The target is a DUF3658 domain-containing protein from Gammaproteobacteria: MDDEPKFDPPLTPEQQAQASALSDSELTEIDEAILRNTDTNWRKVARVVGSTMLNLEGKHKGLPDVFYAQRIKSLVKGGLLVSQGNLNRMRQSEVKRLKIENDKTS

The starting binder is a nanobody, numbered sequentially along its chain: QVQLQESGGGLVQAGGSLRLSCAASGNIGRILMMGWYRQAPGKERELVASIFRSGFLFYADSVKGRFTISRDNAKNTVYLQMNSLKPEDTAVYYCAAYELQRSSDPNGFGPYEIYWGQGTQVTVSS

Structure prediction before any mutation:
Amino acid sequence: MDDEPKFDPPLTPEQQAQASALSDSELTEIDEAILRNTDTNWRKVARVVGSTMLNLEGKHKGLPDVFYAQRIKSLVKGGLLVSQGNLNRMRQSEVKRLKIENDKTS
Amino acid sequence: QVQLQESGGGLVQAGGSLRLSCAASGNIGRILMMGWYRQAPGKERELVASIFRSGFLFYADSVKGRFTISRDNAKNTVYLQMNSLKPEDTAVYYCAAYELQRSSDPNGFGPYEIYWGQGTQVTVSS
Repeated sequence: MDDEPKFDPPLTPEQQAQASALSDSELTEIDEAILRNTDTNWRKVARVVGSTMLNLEGKHKGLPDVFYAQRIKSLVKGGLLVSQGNLNRMRQSEVKRLKIENDKTS
Repeated sequence: QVQLQESGGGLVQAGGSLRLSCAASGNIGRILMMGWYRQAPGKERELVASIFRSGFLFYADSVKGRFTISRDNAKNTVYLQMNSLKPEDTAVYYCAAYELQRSSDPNGFGPYEIYWGQGTQVTVSS
């Protein structure tokens, strides 16, 4: 029985090629769609990914859920989202829109 | 590189209004969104409002209904209209812009780079 969480898989070479071919406009549309599916409260990354893919209605058919999880990492690194948990595991991590909380948990 | 210049801060009585401006210049073609953050003394910087390239708007709960973000694309300028100001709105307000970075690494993903203005002080007296 395997109940250990797995890391999200990397993109295949074909998926990487499709991702690299996205225009700036397509990438910002995707990133904006991700941000629209976040909240100021914590939300599971897997939920954000699933909702985003539904909202885009198949516009980017070859791109897997892990592509969107990777975009979320970029948004966290860029300071647009904050995260908790391991972002390499979309079912084991959460994000919320960037909000610098008062230091109430220190 | 992106440069941001804020203006419009000042001292105002509680209940009053101020309008902040942030002009973006330089290499602005890949900006996803611009927004306003604020930092009160002894506190961490927090998001106030943002506007995406598409026009989608984003507000912190603490300012909804009182603050309005808008944009003039011809001037590459974002505005924050602040109404019904309260003493707890006292802070340095910073403009921010998020520029999409393309990466040449094997997975093709780049992060956003955030650019900050110098900040403008808003003080709300009771």

The site combined a helical stretch of the target, carrying D24, T28, D31, E32, L35 and R36, with a patch around R71, L75 and L80 and a strand bearing R97. The nanobody met it with all three CDR loops and a little framework. Every structure and outcome here was computed, and none has been checked by experiment.

Round 1 tried F52→L in CDR2, where the phenylalanine lay against the target's E32 and L35. Carrying this swap, the modelled complex appeared more stable than the starting one. Leucine kept only E32, and the binder's F109 lost the target's A19 and F67, but the backbone of neighbouring R53 gained a hydrogen bond to E32. A smaller side chain may have let the loop settle closer. This design became the running best.

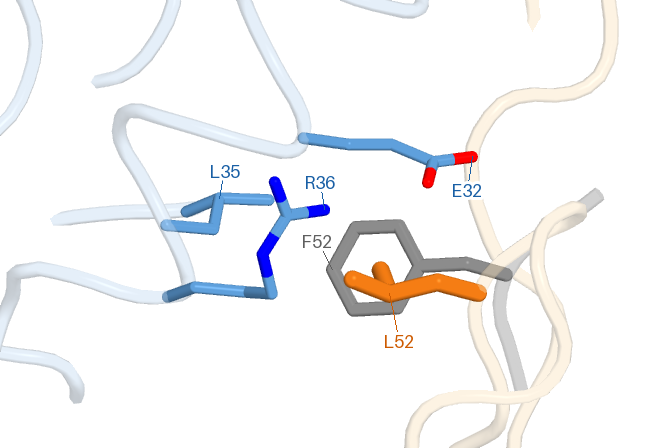
F52→L beside the target's E32, L35 and R36, with the old side chain gray, the new one orange and target residues blue. The close-ups each come from a single predicted structure, whose polar contacts are dashed; some don't hold up in repeat predictions, and the text doesn't count them.

Round 2 made the swap G110→V in CDR3, at a glycine that only grazed the target's R71 and S74. The prediction was that binding would be essentially untouched. Valine reached the target's L27, its backbone hydrogen-bonded to R71 and S74, and framework L47 met the target's I100. These extra contacts brought no clear benefit, and glycine stayed.

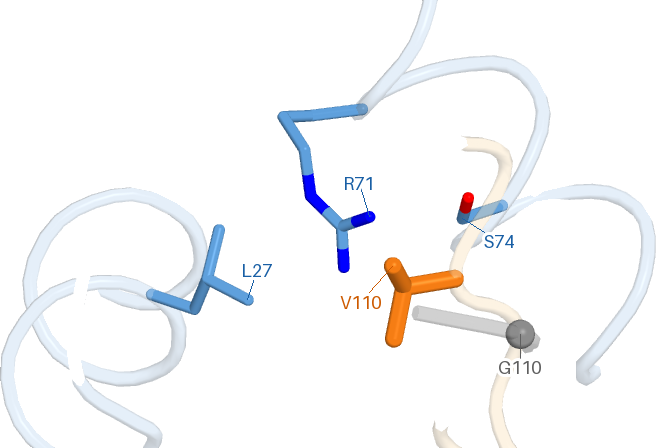
G110→V with the target's L27, R71 and S74.

Round 3 applied Y98→M to a CDR3 tyrosine resting on the target's L80. Predicted binding went down. The binder shifted, leaving methionine against the target's G78, although F109 recovered A19 and F67. A flexible chain was probably a poorer partner for L80 than a broad ring, and the swap was dropped.

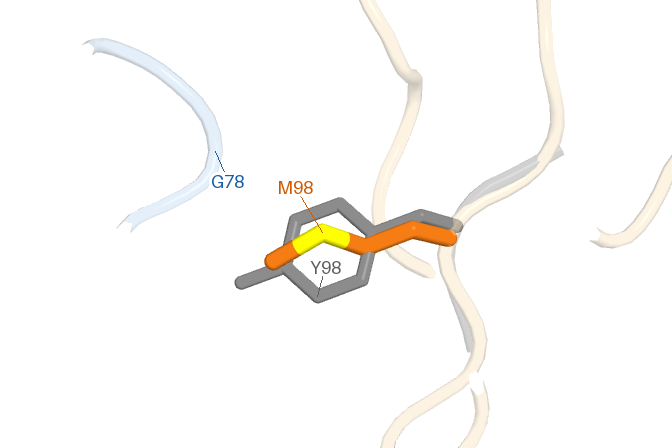
Y98→M near the target's G78, with the old binder laid onto the new pose.

Round 4 turned to L57→T, at a CDR2 position with no lasting target contact. Placed in the running best, it shifted predicted binding favorably. Threonine made no steady contact either, so the interface offered no explanation, though its β-branched shape might suit the local backbone. The swap was carried forward.

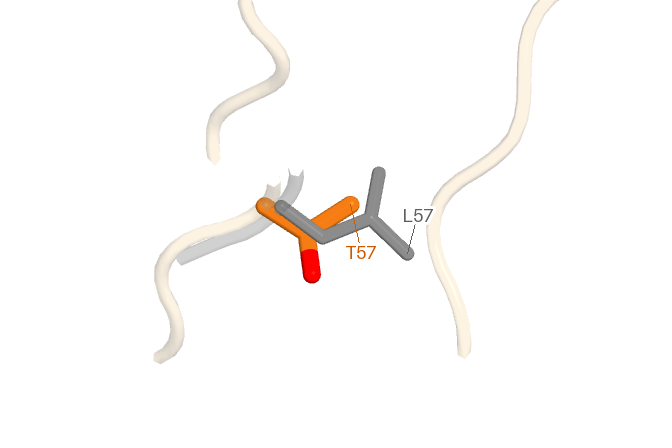
L57→T, with no target residue close enough to be drawn.

Round 5 tested L52→N, replacing the leucine that leaned on the target's E32. Compared with the running best, this binder showed a large loss of predicted affinity. It had no reliable pose from which to read contacts. Asparagine is close to leucine in size but polar, which suggests that the position needed nonpolar surface. Leucine stayed.

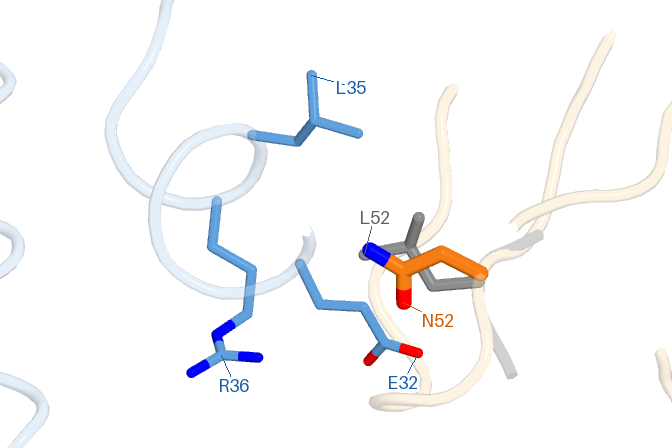
L52→N laid onto the earlier design's pose, with the target's E32, L35 and R36.

Round 6 tried L32→F in CDR1, where leucine nestled among the target's T28, D31, E32 and L35. For this swap, computed binding was lower. The ring kept those partners and added L80, but the binder moved: its L52 and R102 picked up contacts while L100 lost the target's T28. The extra bulk probably disturbed an already snug fit, and it was not kept.

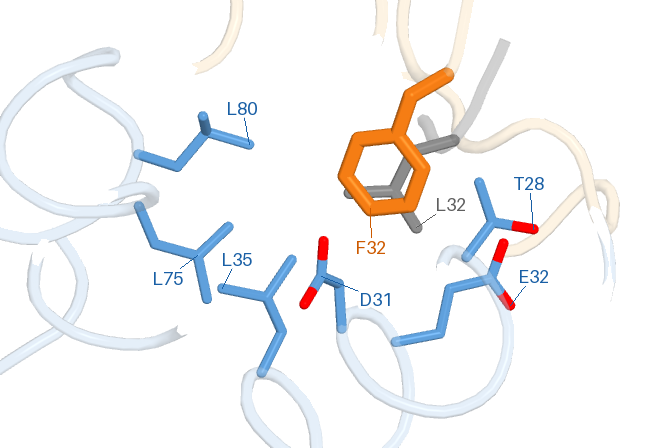
L32→F among the target's T28, D31, E32, L35, L75 and L80.

Round 7 reversed a charge with E113→K, at a CDR3 residue that had no steady hold on the target. With lysine there, the modelled complex appeared more stable than the running best. Lysine also had no regular partner on the target. Longer-range electrostatics or a change in the loop's preferred shape could have been responsible, but the contacts did not say. The swap joined the running best.

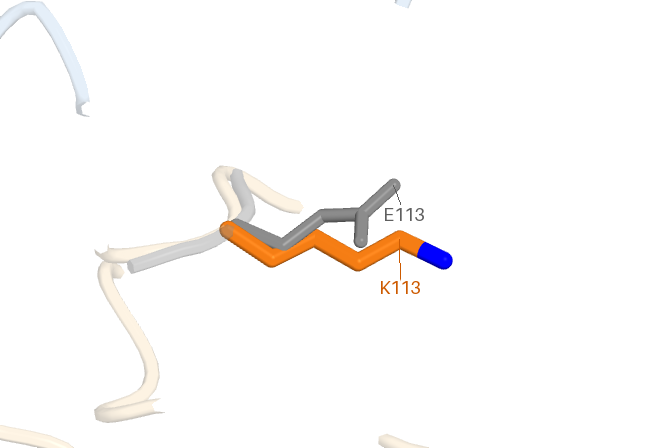
E113→K, with no target residue near enough to be shown.

Round 8 revisited G110→V, now alongside T57 and K113, with the glycine still just brushing the target's R71 and S74. This time the model suggested that binding would be compromised. Valine made the same contacts as before, but the pose shifted, and the binder's P111 lost the target's K77 as F109 moved onto K73 and K77. Glycine's flexibility may help seat this loop, with the cost of losing it depending on the surrounding sequence. It was retained.

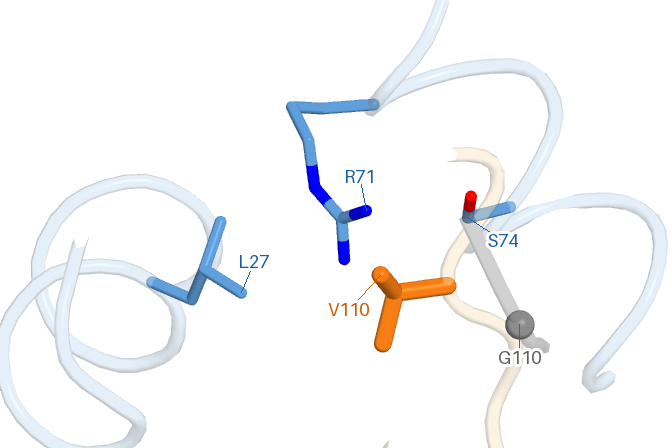
G110→V in the updated binder, with the target's L27, R71 and S74.

Round 9 applied N107→S to a CDR3 asparagine without a consistent target partner. Predicted binding stayed about flat. Serine only skimmed the target's Q16, so exchanging small polar residues at the fringe apparently mattered little. The running best was unchanged.

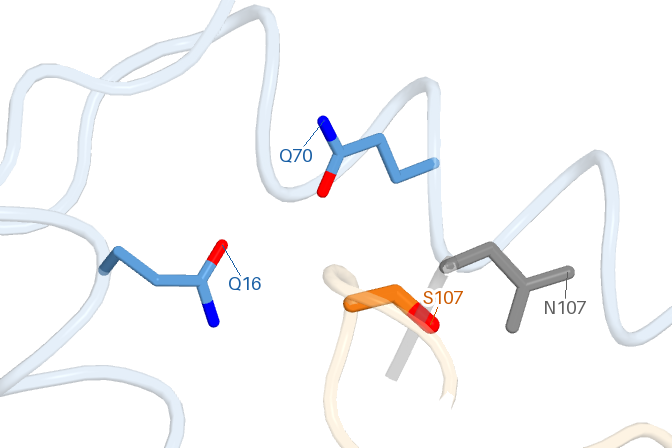
N107→S near the target's Q16 and Q70, with the old binder laid onto the new pose.

Round 10 tested F56→Y, at a CDR2 ring lying against the target's R36. The swap left computed binding roughly where it was. Tyrosine held the same contact, as might be expected when either ring can lie along an arginine. Elsewhere, framework R45 gained a salt bridge to the target's E101, while R102 lost its hydrogen bond to the target's L22 backbone. Phenylalanine stayed.

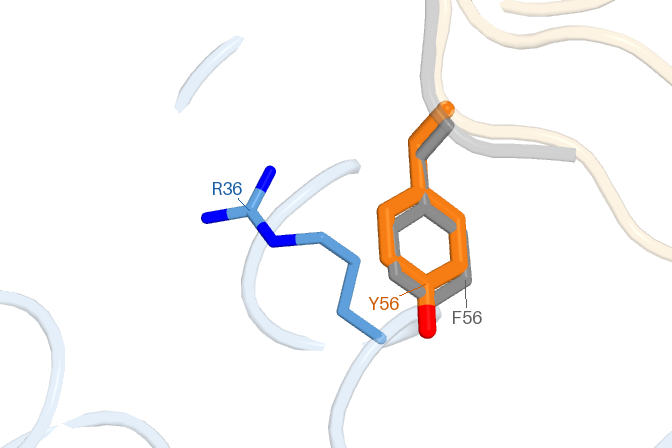
F56→Y against the target's R36.

Round 11 tried Y112→V in CDR3. This tyrosine hydrogen-bonded to the target's D31 and pressed against D31, L75 and L80. Next to the running best, the variant showed a steep loss of predicted affinity. Valine touched G78 and L80 but gave up D31 and L75, and a new salt bridge from framework E44 to the target's K99 did not compensate. Valine was probably too short to span the site, and it had no hydroxyl to offer D31. It was discarded.

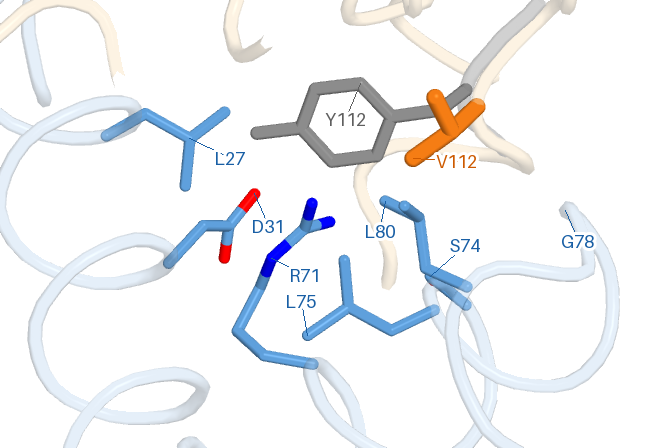
Y112→V with the target's L27, D31, R71, S74, L75, G78 and L80.

Round 12 put Y112→D at the same tyrosine, which linked the target's D31 to L75 and L80. For this swap, modelled binding was far lower. The binder shifted and aspartate touched only the target's K77. New hydrogen bonds formed elsewhere, but the binder's R30, L32 and L100 each lost contact with part of the target helix. A short, negative side chain likely suited neither the leucines nor acidic D31, and tyrosine remained.

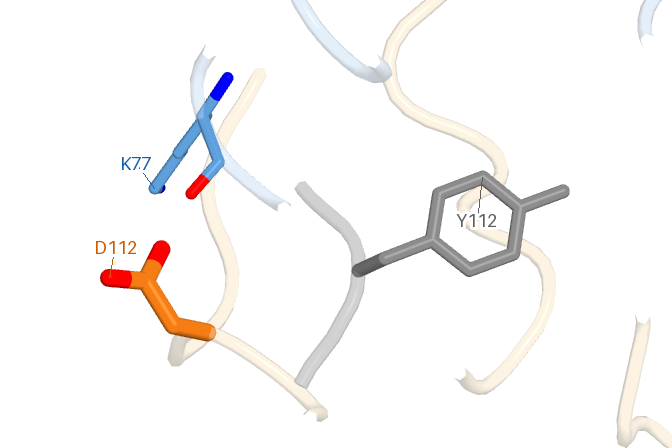
Y112→D near the target's K77, with the old binder laid onto the new pose.

Round 13 made the swap F58→M in CDR2, where the ring by then touched both L35 and R97 on the target. Carrying methionine, the predicted complex appeared less stable than the running best. The new side chain kept R97 but lost L35, suggesting that the ring's width was needed to cover both. The swap was set aside.

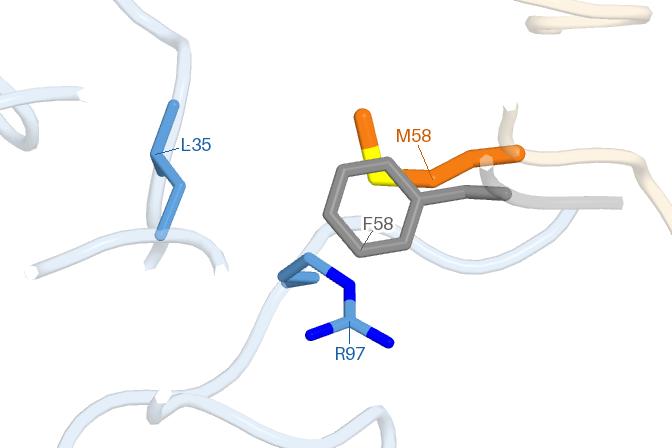
F58→M with the target's L35 and R97.

Round 14 returned to Y98→M in the current running best, whose tyrosine still sat on the target's L80. Binding, by this prediction, would be severely compromised. Methionine did reach L80 this time, and the binder's R53 and F109 added contacts, while L100 lost the target's T28. Those changes hardly explained so large a drop. Taken with round 3, the result suggested that the ring supplied shape or loop support that methionine could not, so tyrosine stayed.

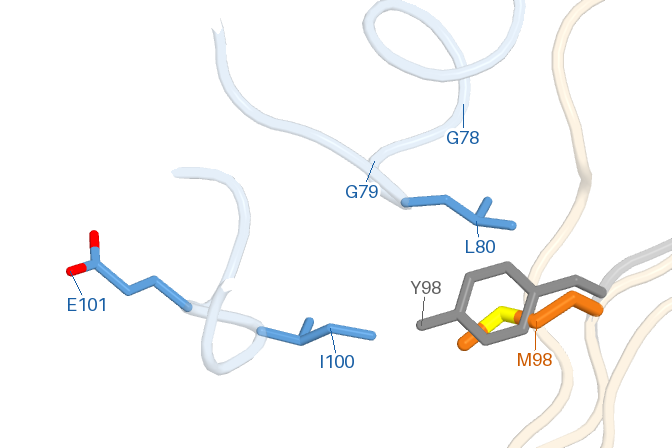
Y98→M with the target's G78, G79, L80, I100 and E101.

Round 15 applied F58→R to the phenylalanine spanning the target's L35 and R97. Computed binding went down. Like methionine, arginine kept R97 and lost L35, and it also brought a positive charge close to that of R97. Repulsion may have contributed, but the missing L35 contact was common to both swaps. Arginine was not adopted.

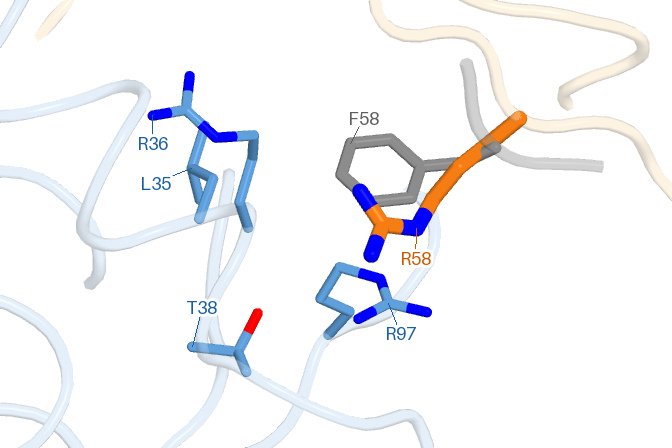
F58→R with the target's L35, R36, T38 and R97.

Round 16 tested L52→Y at the leucine beside the target's E32. Placed in the running best, it shifted predicted binding sharply for the worse. Tyrosine still touched E32, but the R53 backbone hydrogen bond to E32 disappeared, M33 lost the target's L80, and F58 lost L35. That hydrogen bond was also absent with the original phenylalanine, so a ring here probably crowded the loop. Leucine was kept.

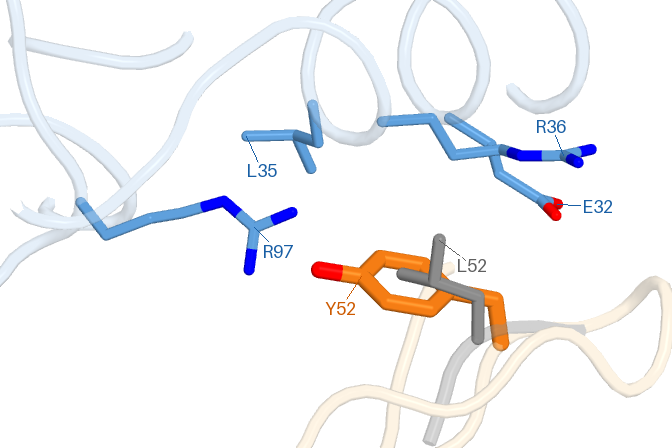
L52→Y with the target's E32, L35, R36 and R97.

The overall best design carried F52→L/L57→T/E113→K, with a confidently modelled interface and predicted binding far better than at the start: QVQLQESGGGLVQAGGSLRLSCAASGNIGRILMMGWYRQAPGKERELVASILRSGFTFYADSVKGRFTISRDNAKNTVYLQMNSLKPEDTAVYYCAAYELQRSSDPNGFGPYKIYWGQGTQVTVSS

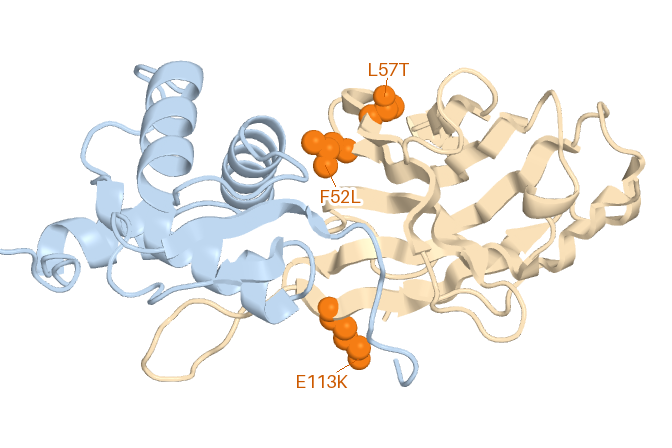
The whole final complex, with the target pale blue, the binder pale orange and the side chains that differ from the start as orange spheres.

For this target, the predictions favor a binder with well-placed aromatic rings: Y112 donating a hydrogen bond to the target's D31 while covering L75 and L80, Y98 resting on L80, and F58 spanning L35 and R97. At binder position 56, phenylalanine and tyrosine served about equally against the target's R36. Along the target helix, the models prefer compact, nonpolar leucines at binder positions 32 and 52. They also favor T57 and K113, for reasons the contacts did not reveal.

The rest of the modelled interface included the binder's R53 and S54 hydrogen-bonding to the target's T28 and E32, R102 pairing with D24, and L100 and F109 supplying nonpolar contact, though none of these was varied. The predictions argue against rings at binder positions 32 and 52, polar asparagine at 52, and giving up the rings at 58, 98 or 112. They also favor leaving G110 alone, since valine there added contacts without ever improving predicted binding.